Nanobody substitutions at an acidic site on an adaptin-like domain

An aspartate in a short loop between helices marks this site, offering a binder both its backbone and its charged side chain. The target is a eukaryotic clathrin/coatomer adaptor adaptin-like N-terminal domain-containing protein, possibly a single domain of it. All structures and binding outcomes here come from computation, not experiment.

Target sequence: MVALRNINLIVQRRPTILAHEIKVFFCKYNDPIYVKMEKLEIMIKLASERNIDQVLLEFKEYATEVDVDFVRKGVRAIGRCAIKLERAAERCISVLLELIKIKVNYVVQEAIIVIKDIFRRYPNTYESIIATLCESLDTLDEPEAKASMIWIIGEYAERIDNADELLESFLESFPEEPAQVQLQLLTANSQTLS

Starting nanobody: EVQLVESGGGLVKPGGSLRLSCAASGFTFSSYTMAWFRQAPGKEREFVSAIRSSGITSYADSVKGRFTISRDNAKNSLYLQMNSLRAEDTAVYYCAAAWVVIGSRRDPDAYHYWGQGTLVTVSS

Computed backbone of the complex, before any changes:
Amino acid sequence: MVALRNINLIVQRRPTILAHEIKVFFCKYNDPIYVKMEKLEIMIKLASERNIDQVLLEFKEYATEVDVDFVRKGVRAIGRCAIKLERAAERCISVLLELIKIKVNYVVQEAIIVIKDIFRRYPNTYESIIATLCESLDTLDEPEAKASMIWIIGEYAERIDNADELLESFLESFPEEPAQVQLQLLTANSQTLS
Amino acid sequence: EVQLVESGGGLVKPGGSLRLSCAASGFTFSSYTMAWFRQAPGKEREFVSAIRSSGITSYADSVKGRFTISRDNAKNSLYLQMNSLRAEDTAVYYCAAAWVVIGSRRDPDAYHYWGQGTLVTVSS
């Protein structure tokens, strides 16, 4: 533990020294969870155009593990790589879409949150996948995932002919929604009226 | 597996009427925007009519007042009633479907699923 935290600090200062040896930091099945978390951070810091395909294969495998917190962080790690490495963002989105197809609900919702962050970082680049994301609309039950999906529909309302219809299901439940979701719905609904 | 199957095409005289049907399966029909497009020989595919899941309709200017789009969500079926047919209505008519309509409902690229088409011939 202490050694991994020291390596993490060194990687932050001199990332190119260890980038060629990124496989050393891949999580092993029997690693304790706190080791897996630290290795995950190191892998994100070492991710580069040269090694991203290997890194994404590992993160995809991590998203199928049992520990929910680790799985969520693995999904988030894919998004952090997309934001760091613009040229890899399309590949990262492709992996996130593969994870959505597994239909494990908390994984789907985490992937949607991550994709929203990618859309915010790279506006008007990846809107072709919005139809695919909307297939999950009726399964969203976490406030952050709902707010993320509503944000996407609102920001792209000019490009979605039926954006108002997509929001109707959320508007029907408006009084029961948390404040985070309510605020996002008001914003998105205003964007569909123009 | 999504399928859209058109039927009801045929030969009809100018001024006549025809009703097209599109049977849908493999998706939640009531949630989709449905549309009719047509393609005349040697021309590009053009918009005819669309109906949203809400029931809101739109029509190409060339067919307004003559064609009526409708849907029956209980039967998973889309219809196009074509009245006062003209020679220029001769085309293969296609059924199309989209859950999320990116761009315009009048744009064929906004639609994800397509039928094989049914031929309508209007001649004297």

Numbering is sequential along each chain, not by an antibody scheme. Initially, the nanobody's CDR2 residues Arg52, Ser53 and Ser54 gather around target Glu165. In CDR3, Trp99 and Val100 lie against target Cys134 and Leu166, while Val101, Gly103 and Arg105 follow the target from Arg159 to Asn162, a stretch containing that aspartate, Asp161. Each mutant is made from and compared with the parent, the best design so far.

Isoleucine in place of Val100 is predicted to impair binding. The valine nestles among target Ala131, Cys134, Ile160 and Leu166, whereas the mutant cannot be placed reliably. This hydrophobic patch may lack room for an extra carbon.

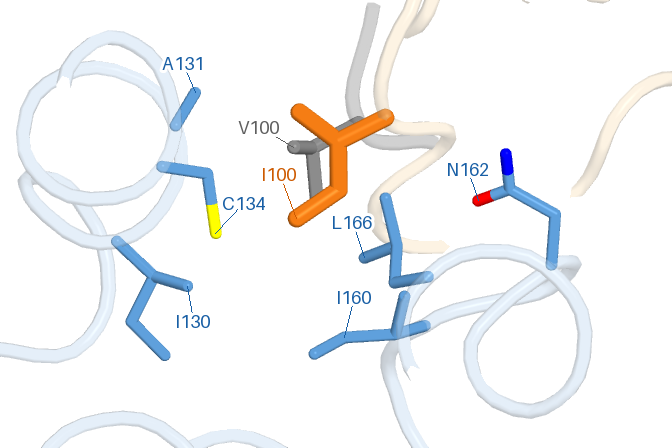
Isoleucine (orange) in place of Val100 (gray), with target Ala131, Cys134, Ile160 and Leu166 in blue. The close-ups each come from a single predicted structure, whose polar contacts are dashed; only those that persist from model to model count as bonds in the text.

With histidine in place of Arg52 and tyrosine in place of Trp99, computed binding goes down sharply. Arg52 forms salt bridges with target Asp164 and Glu165, and Trp99 hydrogen-bonds to the backbone of target Cys134. A mostly uncharged histidine would replace those bridges poorly, but the mutant's pose is uncertain and neither substitution is isolated.

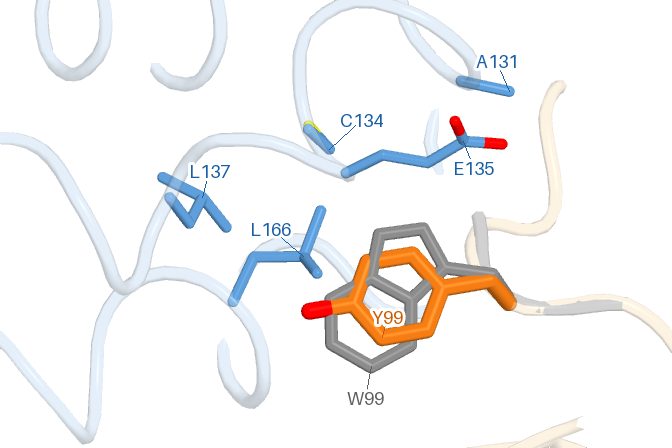
Tyrosine in place of Trp99, overlaid on the parent's pose near target Cys134 and Leu166.

Phenylalanine in place of Trp99 ranks higher and is carried forward. The smaller ring gives up the hydrogen bond and packing with target Cys134, while contact with Leu166 and a backbone hydrogen bond to Asn162 persist. It may fit more comfortably, though no new contact explains the gain.

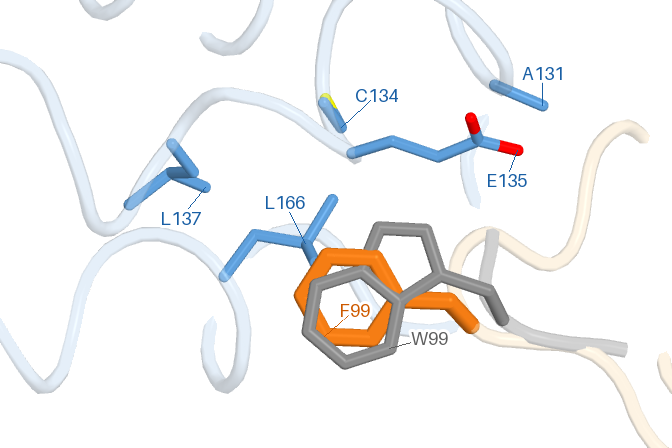
Phenylalanine in place of Trp99, beside target Cys134, Leu137 and Leu166.

Predicted affinity is lower with tyrosine in place of Arg52. Tyrosine still rests on target Glu165 and hydrogen-bonds to Asp161, and binder Phe99 now reaches target Leu137. These gains apparently cannot offset the lost salt bridges to Asp164 and Glu165.

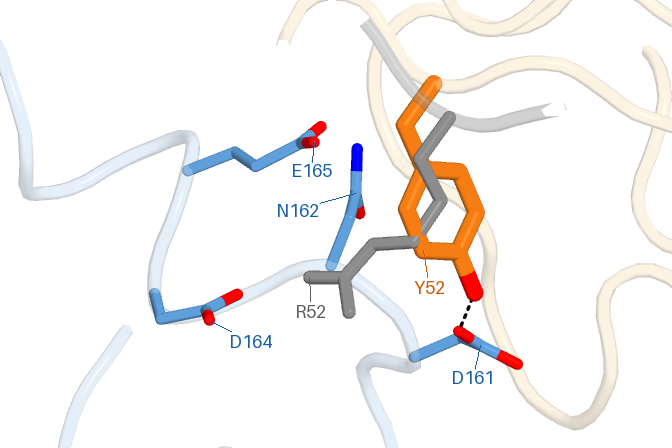
Tyrosine in place of Arg52, with target Asp161, Asp164 and Glu165.

Lysine in place of Val101, together with tyrosine in place of Arg105, is predicted to be strongly deleterious. In the parent, Val101 pairs backbone to backbone with target Asp161 and packs against Asp161 and Asn162, while Arg105 forms a salt bridge with Asp161. No dependable pose emerges, and disturbed packing, the missing bridge or both could be responsible.

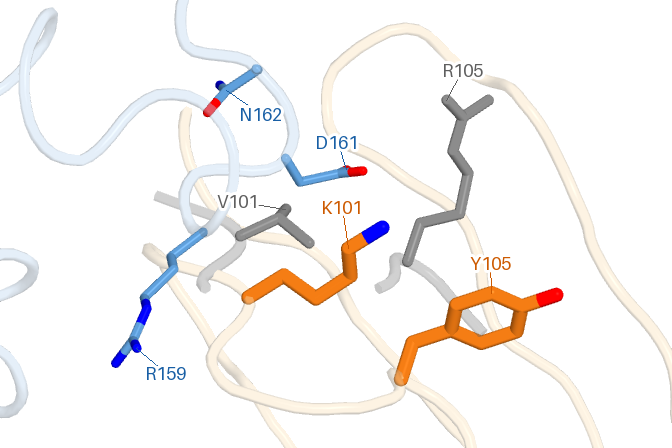
Lysine in place of Val101 and tyrosine in place of Arg105, near target Arg159, Asp161 and Asn162.

The mutant with proline in place of Val101 and alanine in place of Gly103 ranks far lower. The original residues hydrogen-bond through their backbones to target Asp161 and Arg159, respectively. Proline lacks an amide hydrogen and alanine allows fewer conformations than glycine, so either might disrupt this pairing, although the mutant's placement is unresolved.

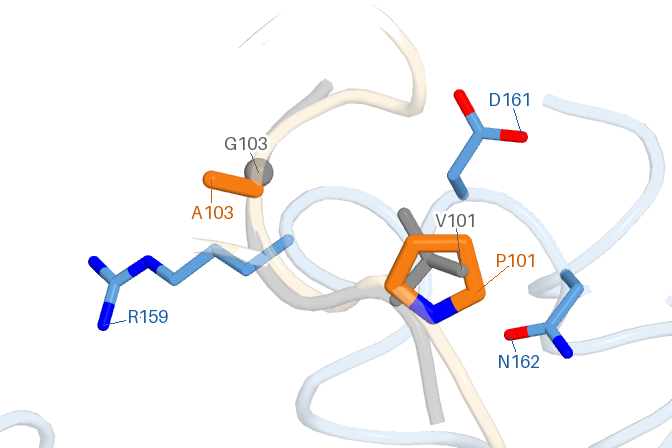
Proline in place of Val101 and alanine in place of Gly103, overlaid on the parent's pose by target Arg159 and Asp161.

Lysine in place of Arg52 is predicted to be neutral, and the parent stays. Lysine loses the salt bridge to target Glu165 but keeps the one to Asp164, along with packing against Asn162 and Glu165. Set beside the tyrosine result, this suggests that positive charge matters more than arginine's exact shape.

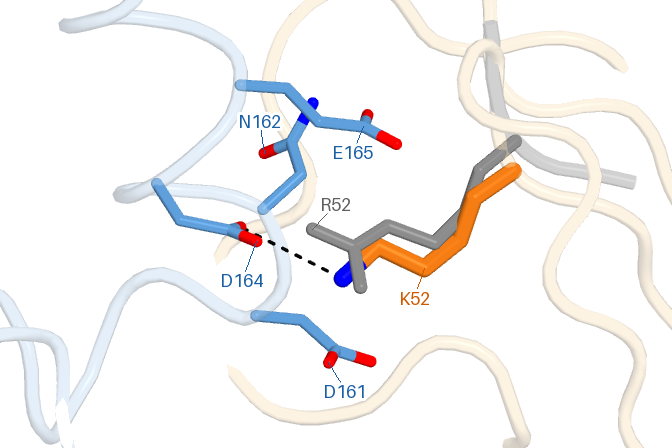
Lysine in place of Arg52, with target Asn162, Asp164 and Glu165.

Histidine in place of Val101 is predicted to impair binding severely, and no credible arrangement of the complex is found. Histidine could in principle make valine's backbone hydrogen bonds to target Asp161 and Asn162, so its larger, more polar side chain probably fits poorly against the loop.

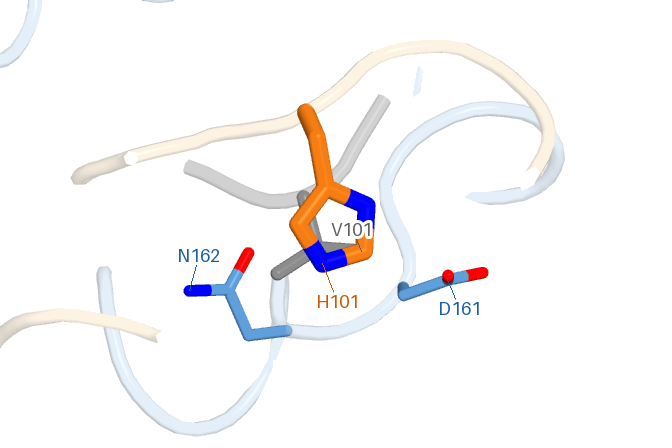
Histidine in place of Val101, beside target Asp161 and Asn162.

Combining histidine in place of Val101 with threonine in place of Arg105 leaves predicted affinity far lower than the parent's. Threonine cannot form arginine's salt bridge with target Asp161, and the pose is again uncertain. Since histidine alone causes a large drop, threonine's share is unknown.

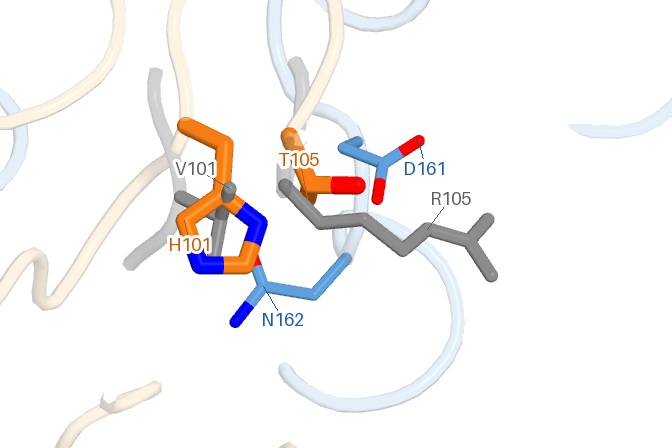
Histidine in place of Val101 and threonine in place of Arg105, near target Asp161 and Asn162.

With arginine in place of Phe99, computed binding is about unchanged, and phenylalanine is retained. The backbone hydrogen bond to target Asn162 survives, while packing against Leu166 gives way to a salt bridge with Asp138. The exchange seems roughly even, so an aromatic ring appears optional here.

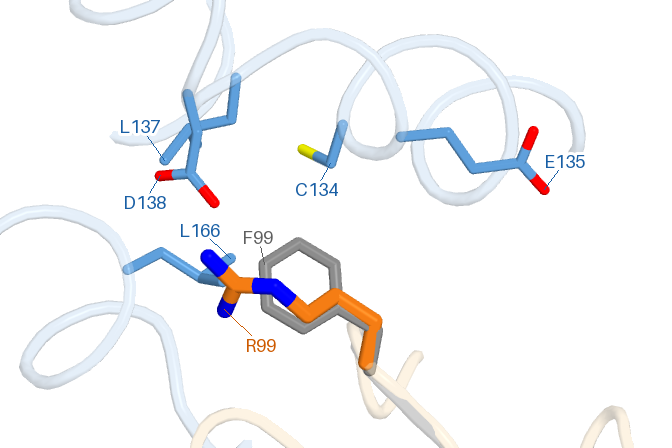
Arginine in place of Phe99, with target Cys134, Asp138 and Leu166.

Aspartate in place of Val101 plus phenylalanine in place of Tyr113 ranks much lower. Binder Tyr113 has no stable target contact, whereas position 101 would bring a negative charge next to target Asp161. Repulsion is plausible, but the mutant has no trustworthy pose and an effect of Phe113 cannot be excluded.

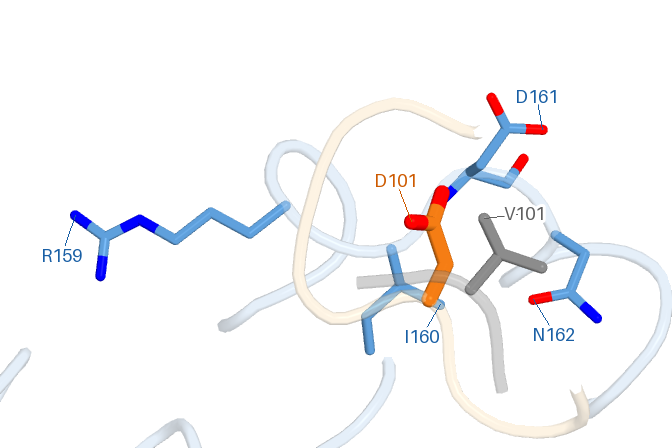
Aspartate in place of Val101, overlaid on the parent's pose near target Asp161 and Asn162.

Arginine in place of Ser54 is predicted to improve binding and joins Phe99 in the parent. Serine's side-chain hydrogen bond to target Glu165 disappears, but the backbone bond remains. Arginine lies along Glu165 and Glu168 and forms a salt bridge with the latter, suggesting that its length and charge suit this acidic helix.

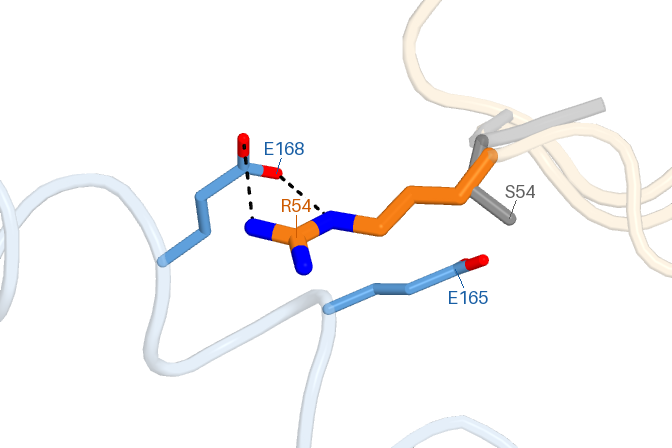
Arginine in place of Ser54, beside target Glu165 and Glu168.

With proline in place of Arg105 and glutamine in place of His112, computed binding goes down. Proline still touches target Asp161 but forms no salt bridge, and glutamine loses histidine's glancing contact with target Ala131. The missing bridge is the likelier cause, though the substitutions are not separated.

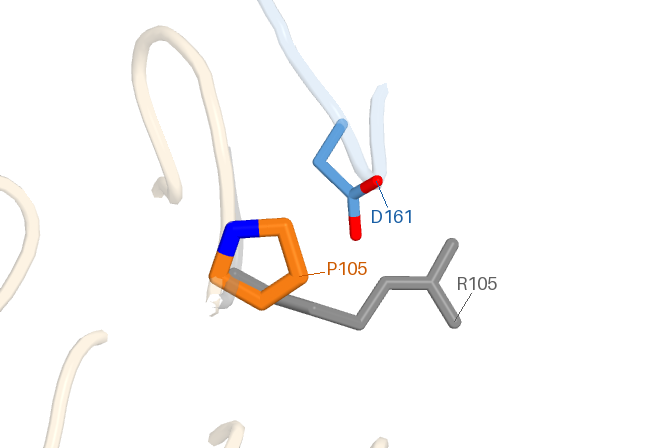
Proline in place of Arg105, next to target Asp161.

Tyrosine in place of Arg52, paired with glutamine in place of Gly103, is predicted to be highly deleterious. Tyrosine again trades the salt bridges to target Asp164 and Glu165 for a hydrogen bond to Asp161. Gln103 keeps the backbone pairing with target Arg159, and binder Arg105 gains a backbone hydrogen bond to Asp161. The contacts do not explain why the drop exceeds that for tyrosine alone in an earlier parent.

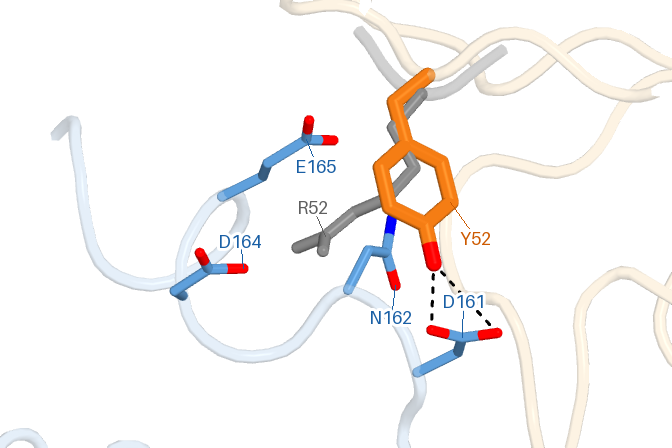
Tyrosine in place of Arg52, among target Asp161, Asn162, Asp164 and Glu165.

Predicted affinity is higher with leucine in place of Ile102 and asparagine in place of Asp109, and both are carried forward. Packing at position 102 shifts from target Ile130 to Ser128, while position 109 makes no lasting contact before or after. The new packing could help, as could removing a negative charge from a binder facing an acidic site.

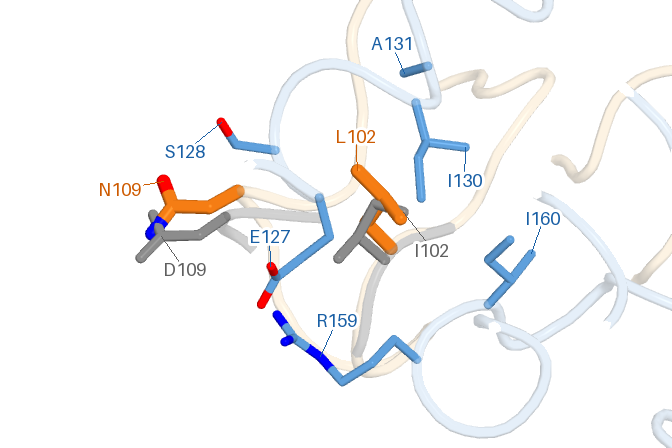
Leucine in place of Ile102 and asparagine in place of Asp109, with target Ser128 and Ile130.

The mutant carrying threonine in place of Ser53 and isoleucine in place of Leu102 ranks lower. Threonine keeps serine's hydrogen bond to target Glu165 and adds packing and a backbone bond there, but binder Arg54 loses those same contacts. Position 102 moves back from target Ser128 to Ile130. Either change could account for the loss.

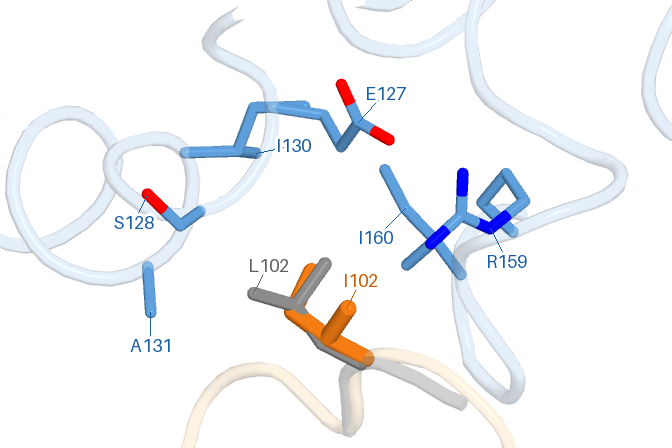
Isoleucine in place of Leu102, near target Ser128 and Ile130.

The best design overall has phenylalanine in place of Trp99, arginine in place of Ser54, leucine in place of Ile102 and asparagine in place of Asp109. It ranks far higher than the start, and its interface is predicted with moderate confidence.

Final nanobody: EVQLVESGGGLVKPGGSLRLSCAASGFTFSSYTMAWFRQAPGKEREFVSAIRSRGITSYADSVKGRFTISRDNAKNSLYLQMNSLRAEDTAVYYCAAAFVVLGSRRDPNAYHYWGQGTLVTVSS

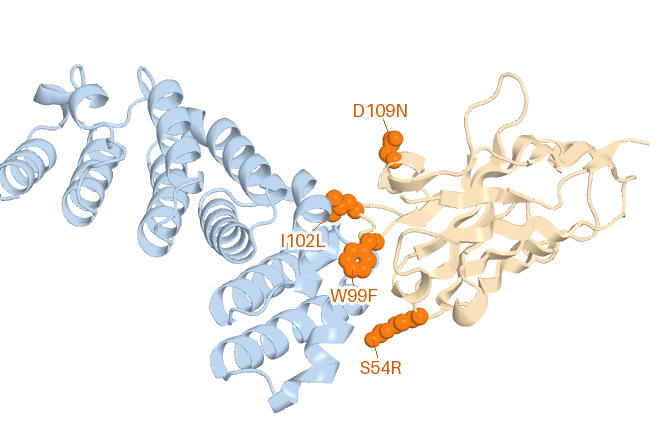
The final complex, with the target pale blue, the binder pale orange and side chains that differ from the start as orange spheres.

The predictions favor a binder that meets this target's acidic residues with positive charge: arginine or lysine at 52 for Asp164 and Glu165, arginine at 54 for Glu168 and, in the final model, Asp164, and probably arginine at 105 for Asp161. Binder Ser53 adds a hydrogen bond to Glu165. At target Cys134 and Leu166, they prefer valine to isoleucine at 100 and phenylalanine to tryptophan at 99, where arginine does about as well as phenylalanine. Binder Leu102 and Asn109 are supported only as a pair.

They also favor keeping the CDR3 backbone paired with target Arg159 and Asp161, with a compact valine at 101 and, less certainly, glycine at 103. The changes to avoid are removing the charge at 52 or 105, enlarging Val100 and, above all, replacing Val101 with a bulky, charged or proline residue, since every mutant altered there ranks far lower.